# Mutating a minibinder against a Streptomyces prolyl-tRNA synthetase associated domain

Our target is a prolyl-tRNA synthetase associated domain-containing protein from Streptomyces.

Target sequence: MNDTDGMTMRDLDQAEVGLLARLDELGIAWTNERHAPVFTVEQARSLVTGLGGRGTKNLFLRDRRKRFILLIADEDTPVDLKALAADWGVGRLSFARPEALKDVLGVTPGAVTPFALMNAAPGMLRVVIDARLTEQNLLLFHPLRNDATTAVSPEGLFTFLCACGHEPEVRALGSPGRTAAPHVAQ

Starting minibinder: QNSIRLTKAEMRALMLSRYADVFDDLFDSWRRELRGDDNDDDDDDVDEDETFDLQSFRAFVRLFQ

This is the structural model for those sequences.
């Protein structure tokens, strides 16, 4: 048993059940499947789920002033952390340390997910959601464990986050900010 | 026992493709944390022959599942 993160398999099962029960209480439709943990592209290709939906990038970051940011993006959205840091005026963006994952999100490494915000106090971090996600039918996130995947709609995700007291920022993330300079003649 | 070791390029090739565009930023941040210092300000020539064991690769991937 690995206890470096302080959680057992029973604790993970209880966290997952608690999340899904909370989704039910909020009237949010979900589908959930258990699977092997995925670390490589080869493992992802061999994974078969009955879920549709878009995979996501879930990055727990900190800025130069040690303020935390949870960035949720569509799997196909290009993310340039240096460009985003410049655009957002936050200095350098880097990974938050594993200790911060536990302290702020209450999760172990390998399960970064917006669902963890049910365990985070409002105001502890910025939550930034890729505007592209609002255009999708279903989004895929880990349900507080890395060997399962839950599908919810974008509306369901926002309902959940707001119910947990968080106000996500919705931003276009592709080529952040500056590639669309107008080409006005003369 | 025989451990598989990976270069940065091999880690990139194994990486989930959706993270390809942030791989260098994530790798540099992770490597800075592993070294315990940031005095190297070395966003320049990394030793391309440096290798990491499979356990290190899995720890790296867990930072952004």
């Amino acid at each position: 048993m690995n206890d470096t993160d302080g959680m057992t398999m029973r604790d993970l099962d209880q966290a997952e059940v608690g999340l899904l029960a909370r989704l039910d209480e909020l009237g949010i439709a979900w589908t959930n499947e258990r699977h092997a943990p995925v670390f490589t592209v080869e493992q992802a290709r061999s994974l078969v789920t009955g879920l549709g939906g878009r995979g996501t990038k879930n990055l727990f970051l900190r800025d130069r002033r040690k303020r935390f940011i949870l960035l949720i993006a569509d799997e196909d959205t290009p993310v340039d952390l240096k460009a985003l840091a410049a655009d957002w005026g936050v200095g350098r963006l880097s990974f938050a340390r594993p200790e911060a994952l536990k302290d702020v999100l209450g999760v172990t490494p390998g399960a970064v997910t917006p669902f963890a915000l049910m365990n985070a106090a409002p105001g502890m971090l910025r939550v930034v959601i890729d505007a592209r996600l609002t255009e999708q039918n279903l989004l895929l996130f880990h349900p507080l464990r890395n060997d399962a995947t839950t599908a919810v709609s974008p509306e369901g995700l926002f309902t959940f986050l707001c119910a947990c007291g968080h106000e996500p920022e919705v931003r276009a993330l592709g080529s952040p900010g500056r590639t669309a300079a107008p080409h006005v003649a003369q | 026992q025989n451990s598989i070791r990976l270069t940065k390029a091999e880690m990139r090739a194994l990486m989930l493709s959706r993270y390809a565009d942030v791989f260098d930023d994530l790798f540099d941040s992770w490597r800075r944390e592993l070294r315990g210092d940031d005095n190297d300000d070395d966003d320049d020539d990394v030793d391309e022959d440096e290798t990491f064991d499979l356990q290190s690769f899995r720890a790296f991937v867990r930072l952004f599942q």

Every structure and binding outcome here is a computed prediction, not a measurement.

## p.Leu26Tyr/p.Arg62Ser

Let's begin with two binder helices. Leu26 rests on the target's Phe95, while Arg62 lies against the target's Pro109 and Gly110. Bottom line on this mutant: predicted binding is essentially unaffected, so we keep the start as our working design.

Tyr26 still meets Phe95, and Ser62 keeps Pro109 and a backbone hydrogen bond to Gly110. That bond needs no particular side chain, which may explain the tolerance.

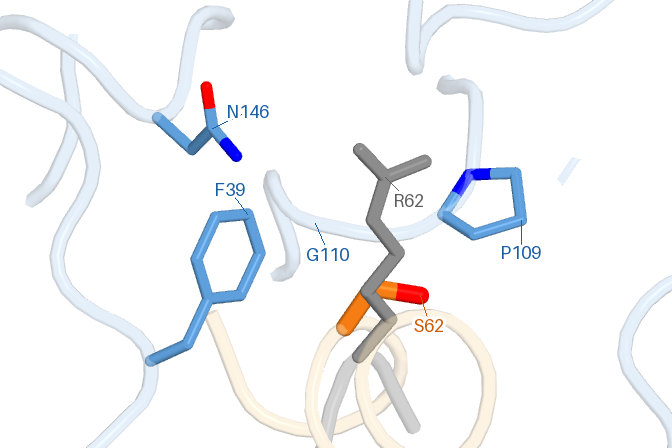
Here is p.Arg62Ser near the target's Phe39, Pro109 and Gly110, with the old side chain gray, the new one orange and target residues blue. Throughout, dashed lines are the polar contacts of just the one model drawn; the text counts only contacts that most of the models share.

## p.Ser29Pro/p.Phe64Leu

Binder Ser29 grazes the target's Ser94 and Phe95, and Phe64 brushes Asn58, Leu59 and Phe95. Our annotation: the pair makes the binder hold no differently in the model.

Pro29 stays marginal, while Leu64 settles against Phe95. A few contacts form with the target's Leu81 and Lys82, but bring no evident benefit.

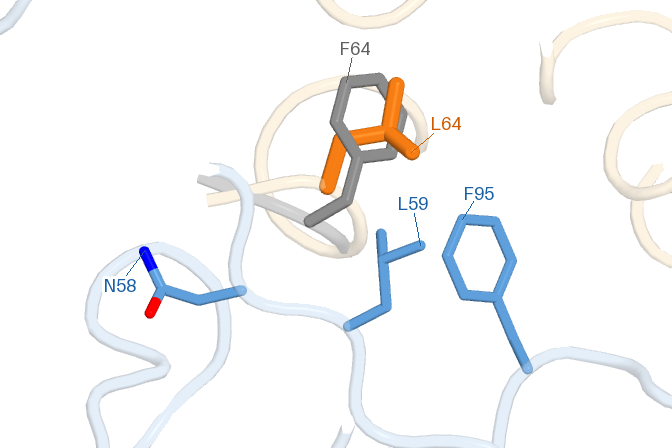
We see p.Phe64Leu beside the target's Asn58, Leu59 and Phe95.

## p.Ala13Val/p.Asp21Trp/p.Leu63Ser

Binder Ala13 skims the target's Val41, and Leu63 leans on Pro98. Asp21, in a loop, makes a salt bridge to Lys57, touches Pro78 and Val79, and hydrogen-bonds to the Val79 backbone. These mutations yield a looser predicted binder.

The model cannot place it reliably. Tryptophan cannot replace the salt bridge, and serine removes nonpolar surface, but we cannot single out a culprit.

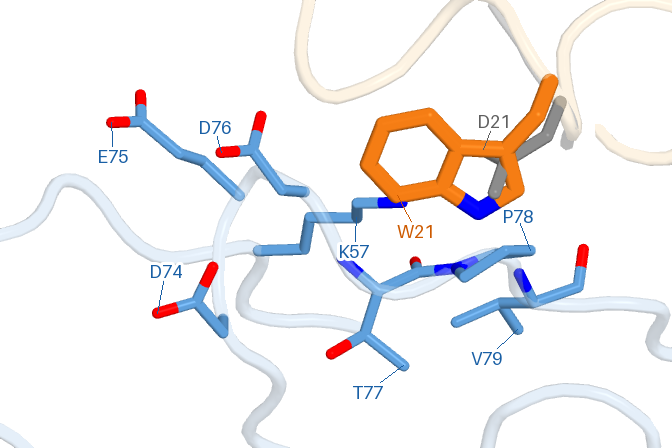
With the mutant laid onto the earlier pose, p.Asp21Trp appears near the target's Lys57, Pro78 and Val79.

## p.Ser29Gly/p.Phe64Tyr

We return to binder Ser29 and Phe64, both only lightly touching the target around Phe95. Bottom line: predicted binding hardly changes.

Gly29 has no lasting partner, and Tyr64 merely grazes the target's Asn58 and Val112. Presumably neither position contributes much in this pose.

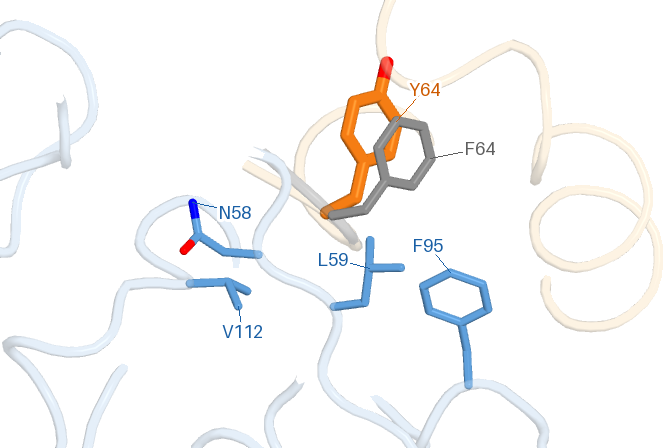
This is p.Phe64Tyr among the target's Asn58, Leu59, Phe95 and Val112.

## p.Leu14Val

In the binder's first helix, Leu14 touches the target's Thr40 and shares a backbone hydrogen bond with Val41. We annotate this mutant as binding no differently in the prediction.

The shorter valine loses Thr40 but keeps the hydrogen bond, and the binder's acidic loop reaches the target's Arg92 and Arg97. The leucine side chain looks dispensable.

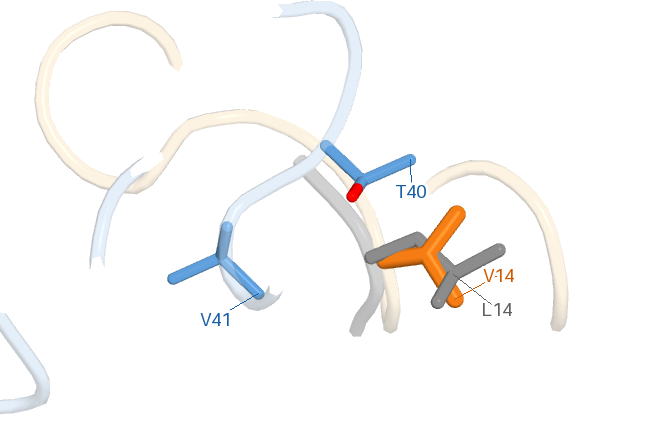
Here p.Leu14Val sits beside the target's Thr40 and Val41.

## p.Glu33Tyr/p.Asp41Glu

Glu33, in the binder's second helix, lies against the target's Arg97 and forms a salt bridge with it. Asp41, in the acidic loop, has no regular partner. Applied together, these mutations yield a far tighter predicted binder, which becomes our working design.

Tyr33 spreads across the target's Phe95, Arg97 and Pro98, while Glu41 only brushes Arg92. Binder Val22 and Leu26 also reach Leu81, and Asp25 pairs with Lys82. An aromatic ring suits phenylalanine, proline and arginine's flat end, so tyrosine is the likelier cause, though it is never tested alone.

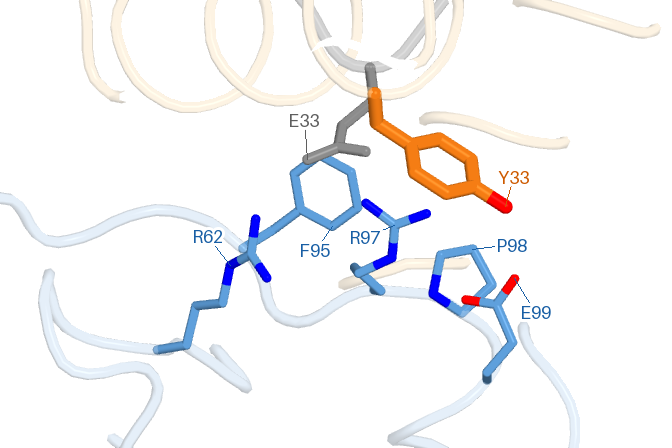
We see p.Glu33Tyr with the target's Phe95, Arg97 and Pro98.

## p.Arg18Lys

Binder loop residue Arg18 lies along the target's Lys57 and Glu75, with hydrogen bonds involving backbone at Thr56 and Lys57. Bottom line: predicted binding stays about level, and we keep arginine.

Lysine preserves those interactions, although binder Tyr19 loses its hydrogen bond to Asn58. Either long, positive side chain seems to serve.

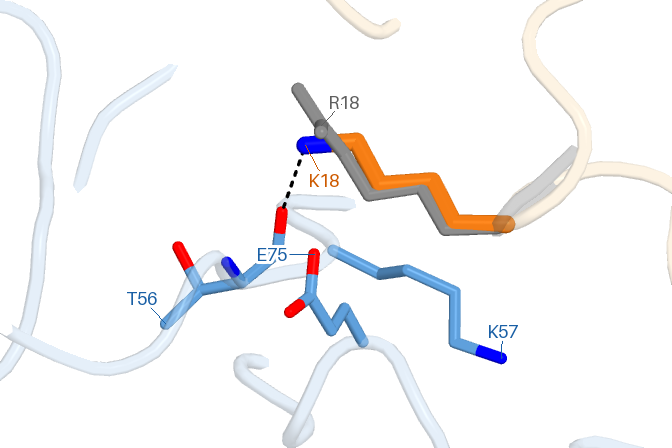
This view shows p.Arg18Lys with the target's Thr56, Lys57 and Glu75.

## p.Arg32Lys

Arg32, on the binder's second helix, sits near a like charge, the target's Arg92. Our annotation is that lysine makes no real difference to modelled binding.

Lys32 remains close to Arg92, so any repulsion probably persists.

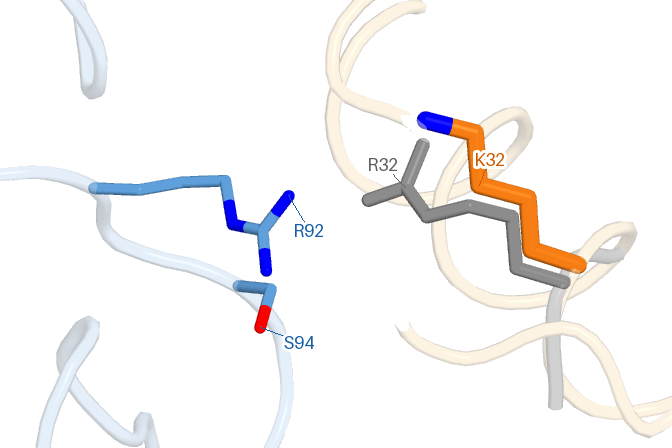
Here is p.Arg32Lys near the target's Arg92 and Ser94.

## p.Asp40Lys

Binder Asp40, in the acidic loop, makes a hydrogen bond through its backbone to the target's Arg92. Reversing its charge yields a predicted binder equivalent to the working design, so aspartate stays.

Lys40 finds no consistent partner, while binder Arg62 gains a salt bridge to the target's Asp5. Perhaps that compensates, or the loop contact is worth little.

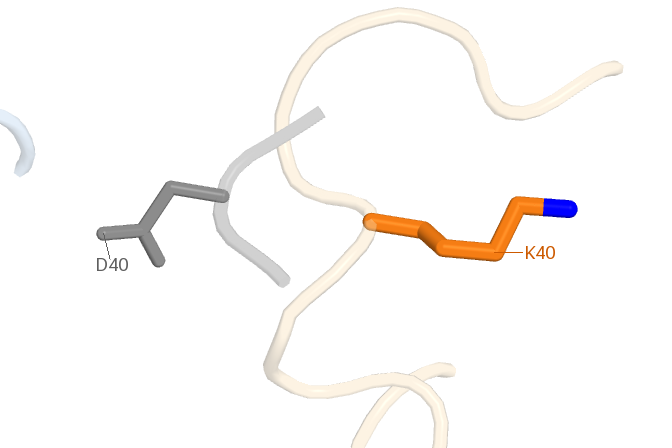
With the old binder laid onto the new pose, p.Asp40Lys has no target residue close enough to draw.

## p.Leu16Lys

Now take Leu16, in the loop after the binder's first helix, resting on the target's Thr40. Bottom line: poorer predicted binding, so we keep leucine.

Lys16 touches the target's Val38 instead, and binder Asp21 and Arg58 lose their packing against Val79 and Phe39. A compact, nonpolar side chain may seat this loop better than a long, charged one.

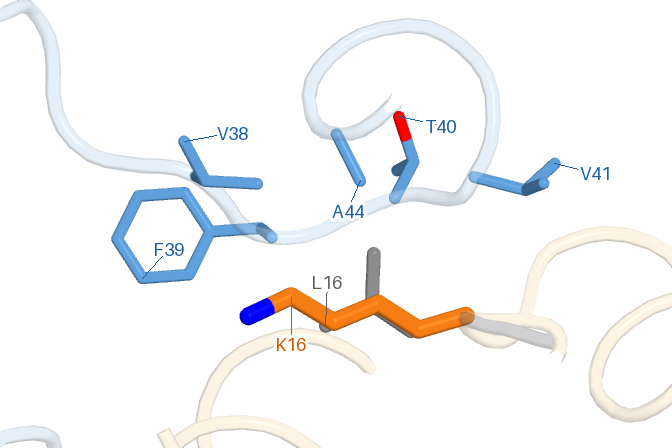
We see p.Leu16Lys beside the target's Val38, Phe39, Thr40 and Val41.

## p.Ser29Leu/p.Trp30Val

In the working design, Ser29 contacts the target's Ser94 and Phe95, and Trp30 also meets Phe95. We annotate this pair as making the binder worse in the prediction, and set it aside.

Leu29 reaches Phe95 and Arg97, but Val30 no longer holds the target, and binder Asp25 loses its salt bridge to Lys82. Removing the large ring may be the cost, though crowding by leucine could contribute.

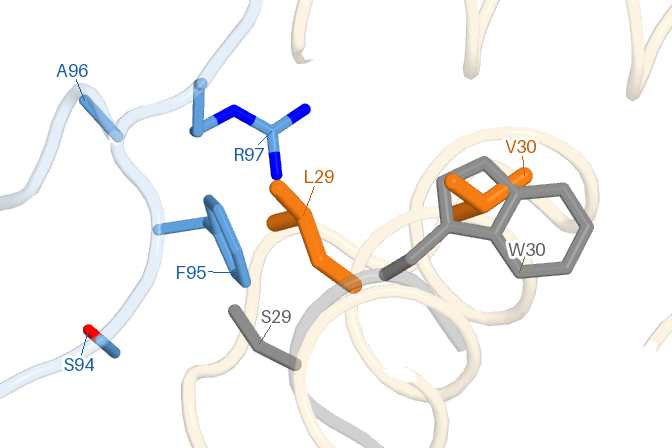
Here p.Ser29Leu/p.Trp30Val faces the target's Ser94, Phe95 and Arg97.

## p.Leu16Tyr

Back to binder Leu16 and its contact with the target's Thr40. Tyrosine here yields a looser predicted binder, so leucine stays.

Tyr16 only skims the target's Val41, and binder Asp21, Phe57 and Arg62 lose packing contacts too. Both lysine and tyrosine give up Thr40, suggesting that leucine's size and shape matter.

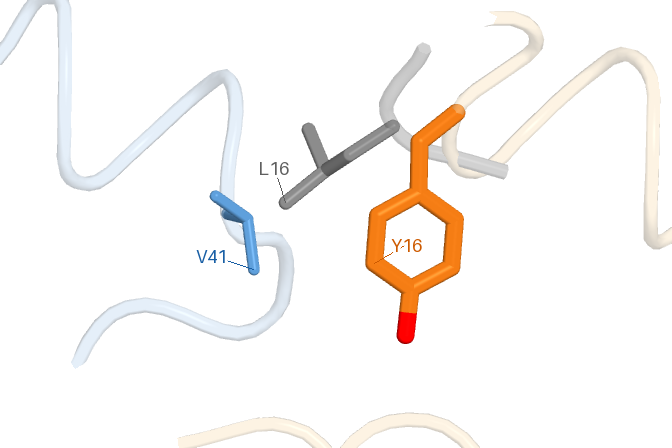
With the old binder laid onto the new pose, p.Leu16Tyr appears near the target's Val41.

## p.Tyr19Ile/p.Tyr33Asp/p.Val61Thr

Binder Tyr19 lies against the target's Lys57 and Leu59 and hydrogen-bonds to the Asn58 backbone. Tyr33 covers Phe95, Arg97 and Pro98, and Val61 touches Phe39. Bottom line: far poorer predicted binding, and we keep none of these mutations.

No dependable pose emerges. Losing two aromatic rings and making a nonpolar contact more polar could all hurt, and we cannot separate their effects.

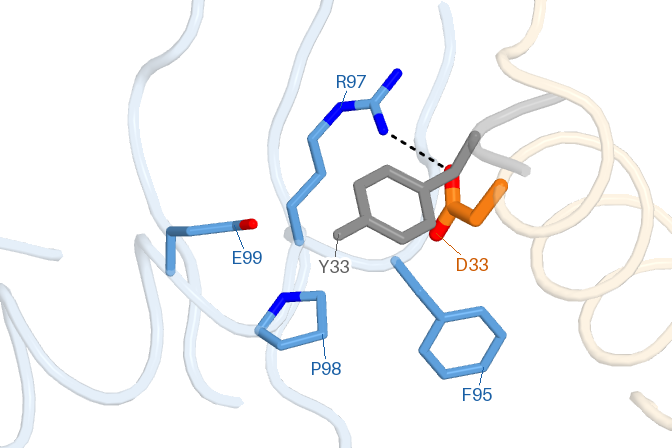
This is p.Tyr33Asp with the target's Phe95, Arg97, Pro98 and Glu99.

## p.Leu26Phe

Binder Leu26 now touches both Leu81 and Phe95 on the target. Our annotation: phenylalanine makes it bind better in the model, and this mutant becomes the working design.

Phe26 concentrates on Phe95, which binder Val22 and Asp25 also reach, while Phe60 gains Pro98. Closer nonpolar packing seems to outweigh the lost polar links to the target's Val41 and Lys82. Tyrosine here brought no gain, but it carried a hydroxyl and came with another mutation on an earlier design.

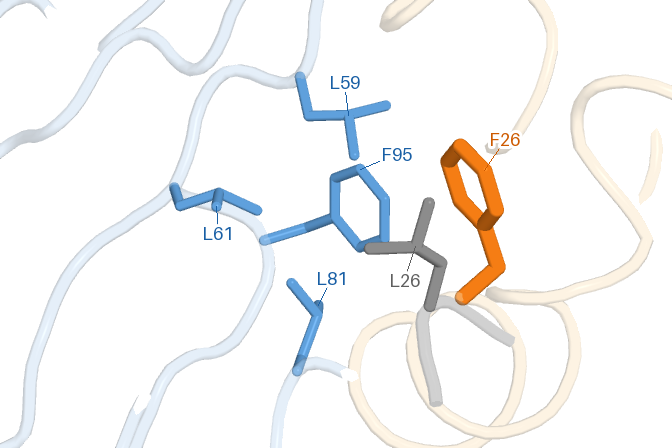
We see p.Leu26Phe among the target's Leu59, Leu61, Leu81 and Phe95.

## p.Met15Ser/p.Phe64Leu

Binder Met15 just brushes the target's Val41. Phe64, in the third helix, is by now nestled against Phe95, Ala96, Pro98 and Leu101. This pair yields a looser predicted binder, and we leave it behind.

Ser15 remains peripheral, while Leu64 touches only Leu59 and Phe95. Leucine was tolerated when position 64 was hardly engaged, but now it may underfill the site. The serine could share the blame.

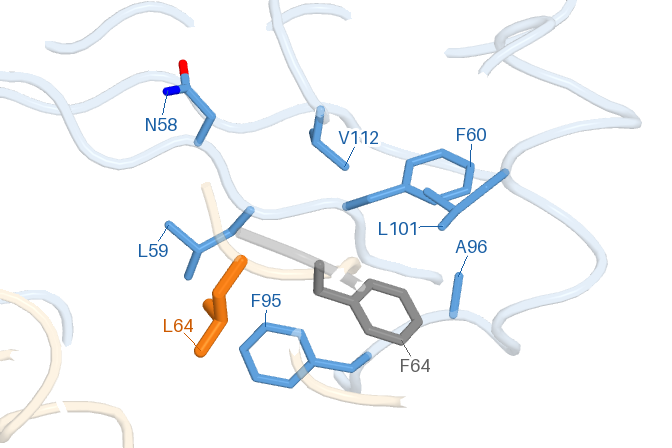
Here p.Phe64Leu sits near the target's Leu59, Phe95, Ala96 and Leu101.

## p.Ser17Pro

Ser17, in the loop after the binder's first helix, has no persistent hold on the target. Bottom line on proline: poorer predicted binding, so the working design stands.

Pro17 gains the target's Val41, but binder Val22 loses Leu81, and Phe64 loses Ala96 and Pro98. Proline restricts the backbone and may shift how the whole binder sits.

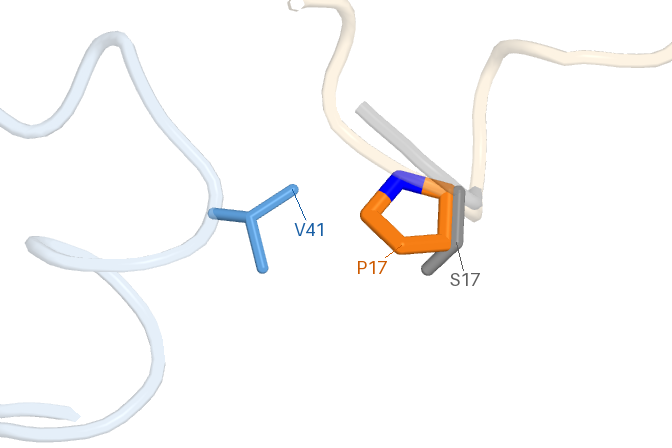
This view shows p.Ser17Pro beside the target's Val41.

## p.Glu10Gln/p.Ser17Pro/p.Phe64His

Neither Glu10, in the binder's first helix, nor Ser17 regularly touches the target, whereas Phe64 meets Phe95, Ala96, Pro98 and Leu101. We annotate this trio as improving predicted binding, and carry all three forward.

Gln10 stays clear of the target, and Pro17 grazes Val41. His64 keeps Phe95, Ala96 and Leu101 and adds a hydrogen bond to the Ala96 backbone, while binder Asp25 regains Lys82. Since proline alone did worse, a ring that both packs and hydrogen-bonds is an appealing explanation, but histidine is never isolated.

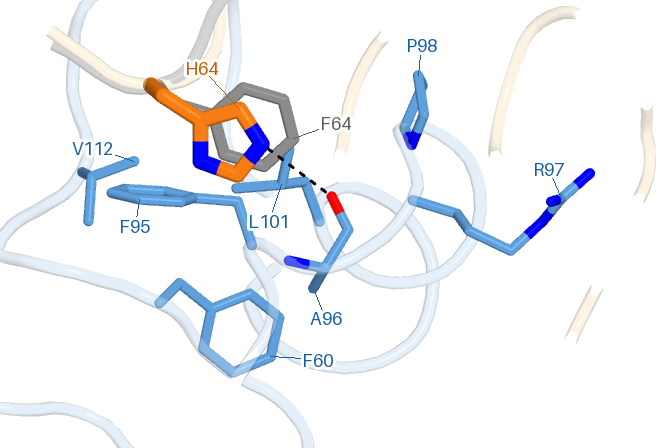
We see p.Phe64His among the target's Phe95, Ala96, Pro98 and Leu101.

## What this target wants

Our best design carries p.Glu10Gln/p.Ser17Pro/p.Leu26Phe/p.Glu33Tyr/p.Asp41Glu/p.Phe64His. Its modelled interface is confident, and it is predicted to bind far better than the start.

Final sequence: QNSIRLTKAQMRALMLPRYADVFDDFFDSWRRYLRGDDNDEDDDDVDEDETFDLQSFRAFVRLHQ

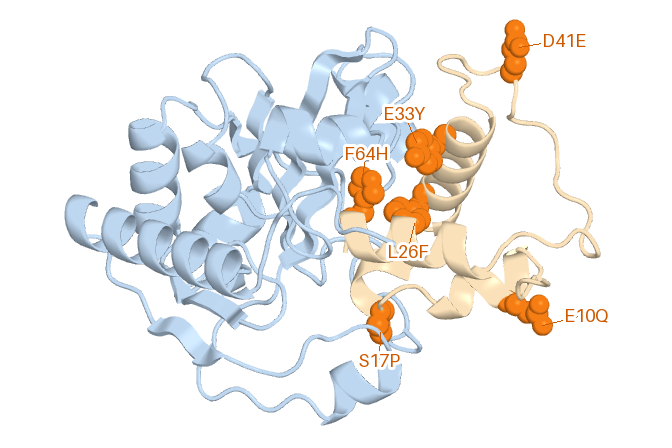
The whole final complex shows the target pale blue, the binder pale orange and side chains that differ from the start as orange spheres.

So what do the predictions favor? Chiefly, rings around the target's Phe95-to-Pro98 stretch: binder Phe26, Tyr33, Phe60 and His64, the last also bonding to backbone. Only Phe26 has its benefit shown by a single mutation.

In the binder's first loop, they favor leucine at 16 against the target's Thr40, and accept arginine or lysine at 18. Binder Tyr19 and Asp21 hold the target's Lys57 and nearby backbone, and mutants that replace either, among other changes, lose a reliable pose. Binder Asp25 pairs with Lys82, and Asp38 and Asp40 meet a basic patch, although the charge at 40 looks optional.

The predictions argue against lysine or tyrosine at binder position 16 and proline at 17 on its own. More tentatively, since those mutations come in groups, they discourage replacing Asp21 with something bulky and nonpolar, or giving up the rings at 19, 30, 33 and, once it is engaged, 64.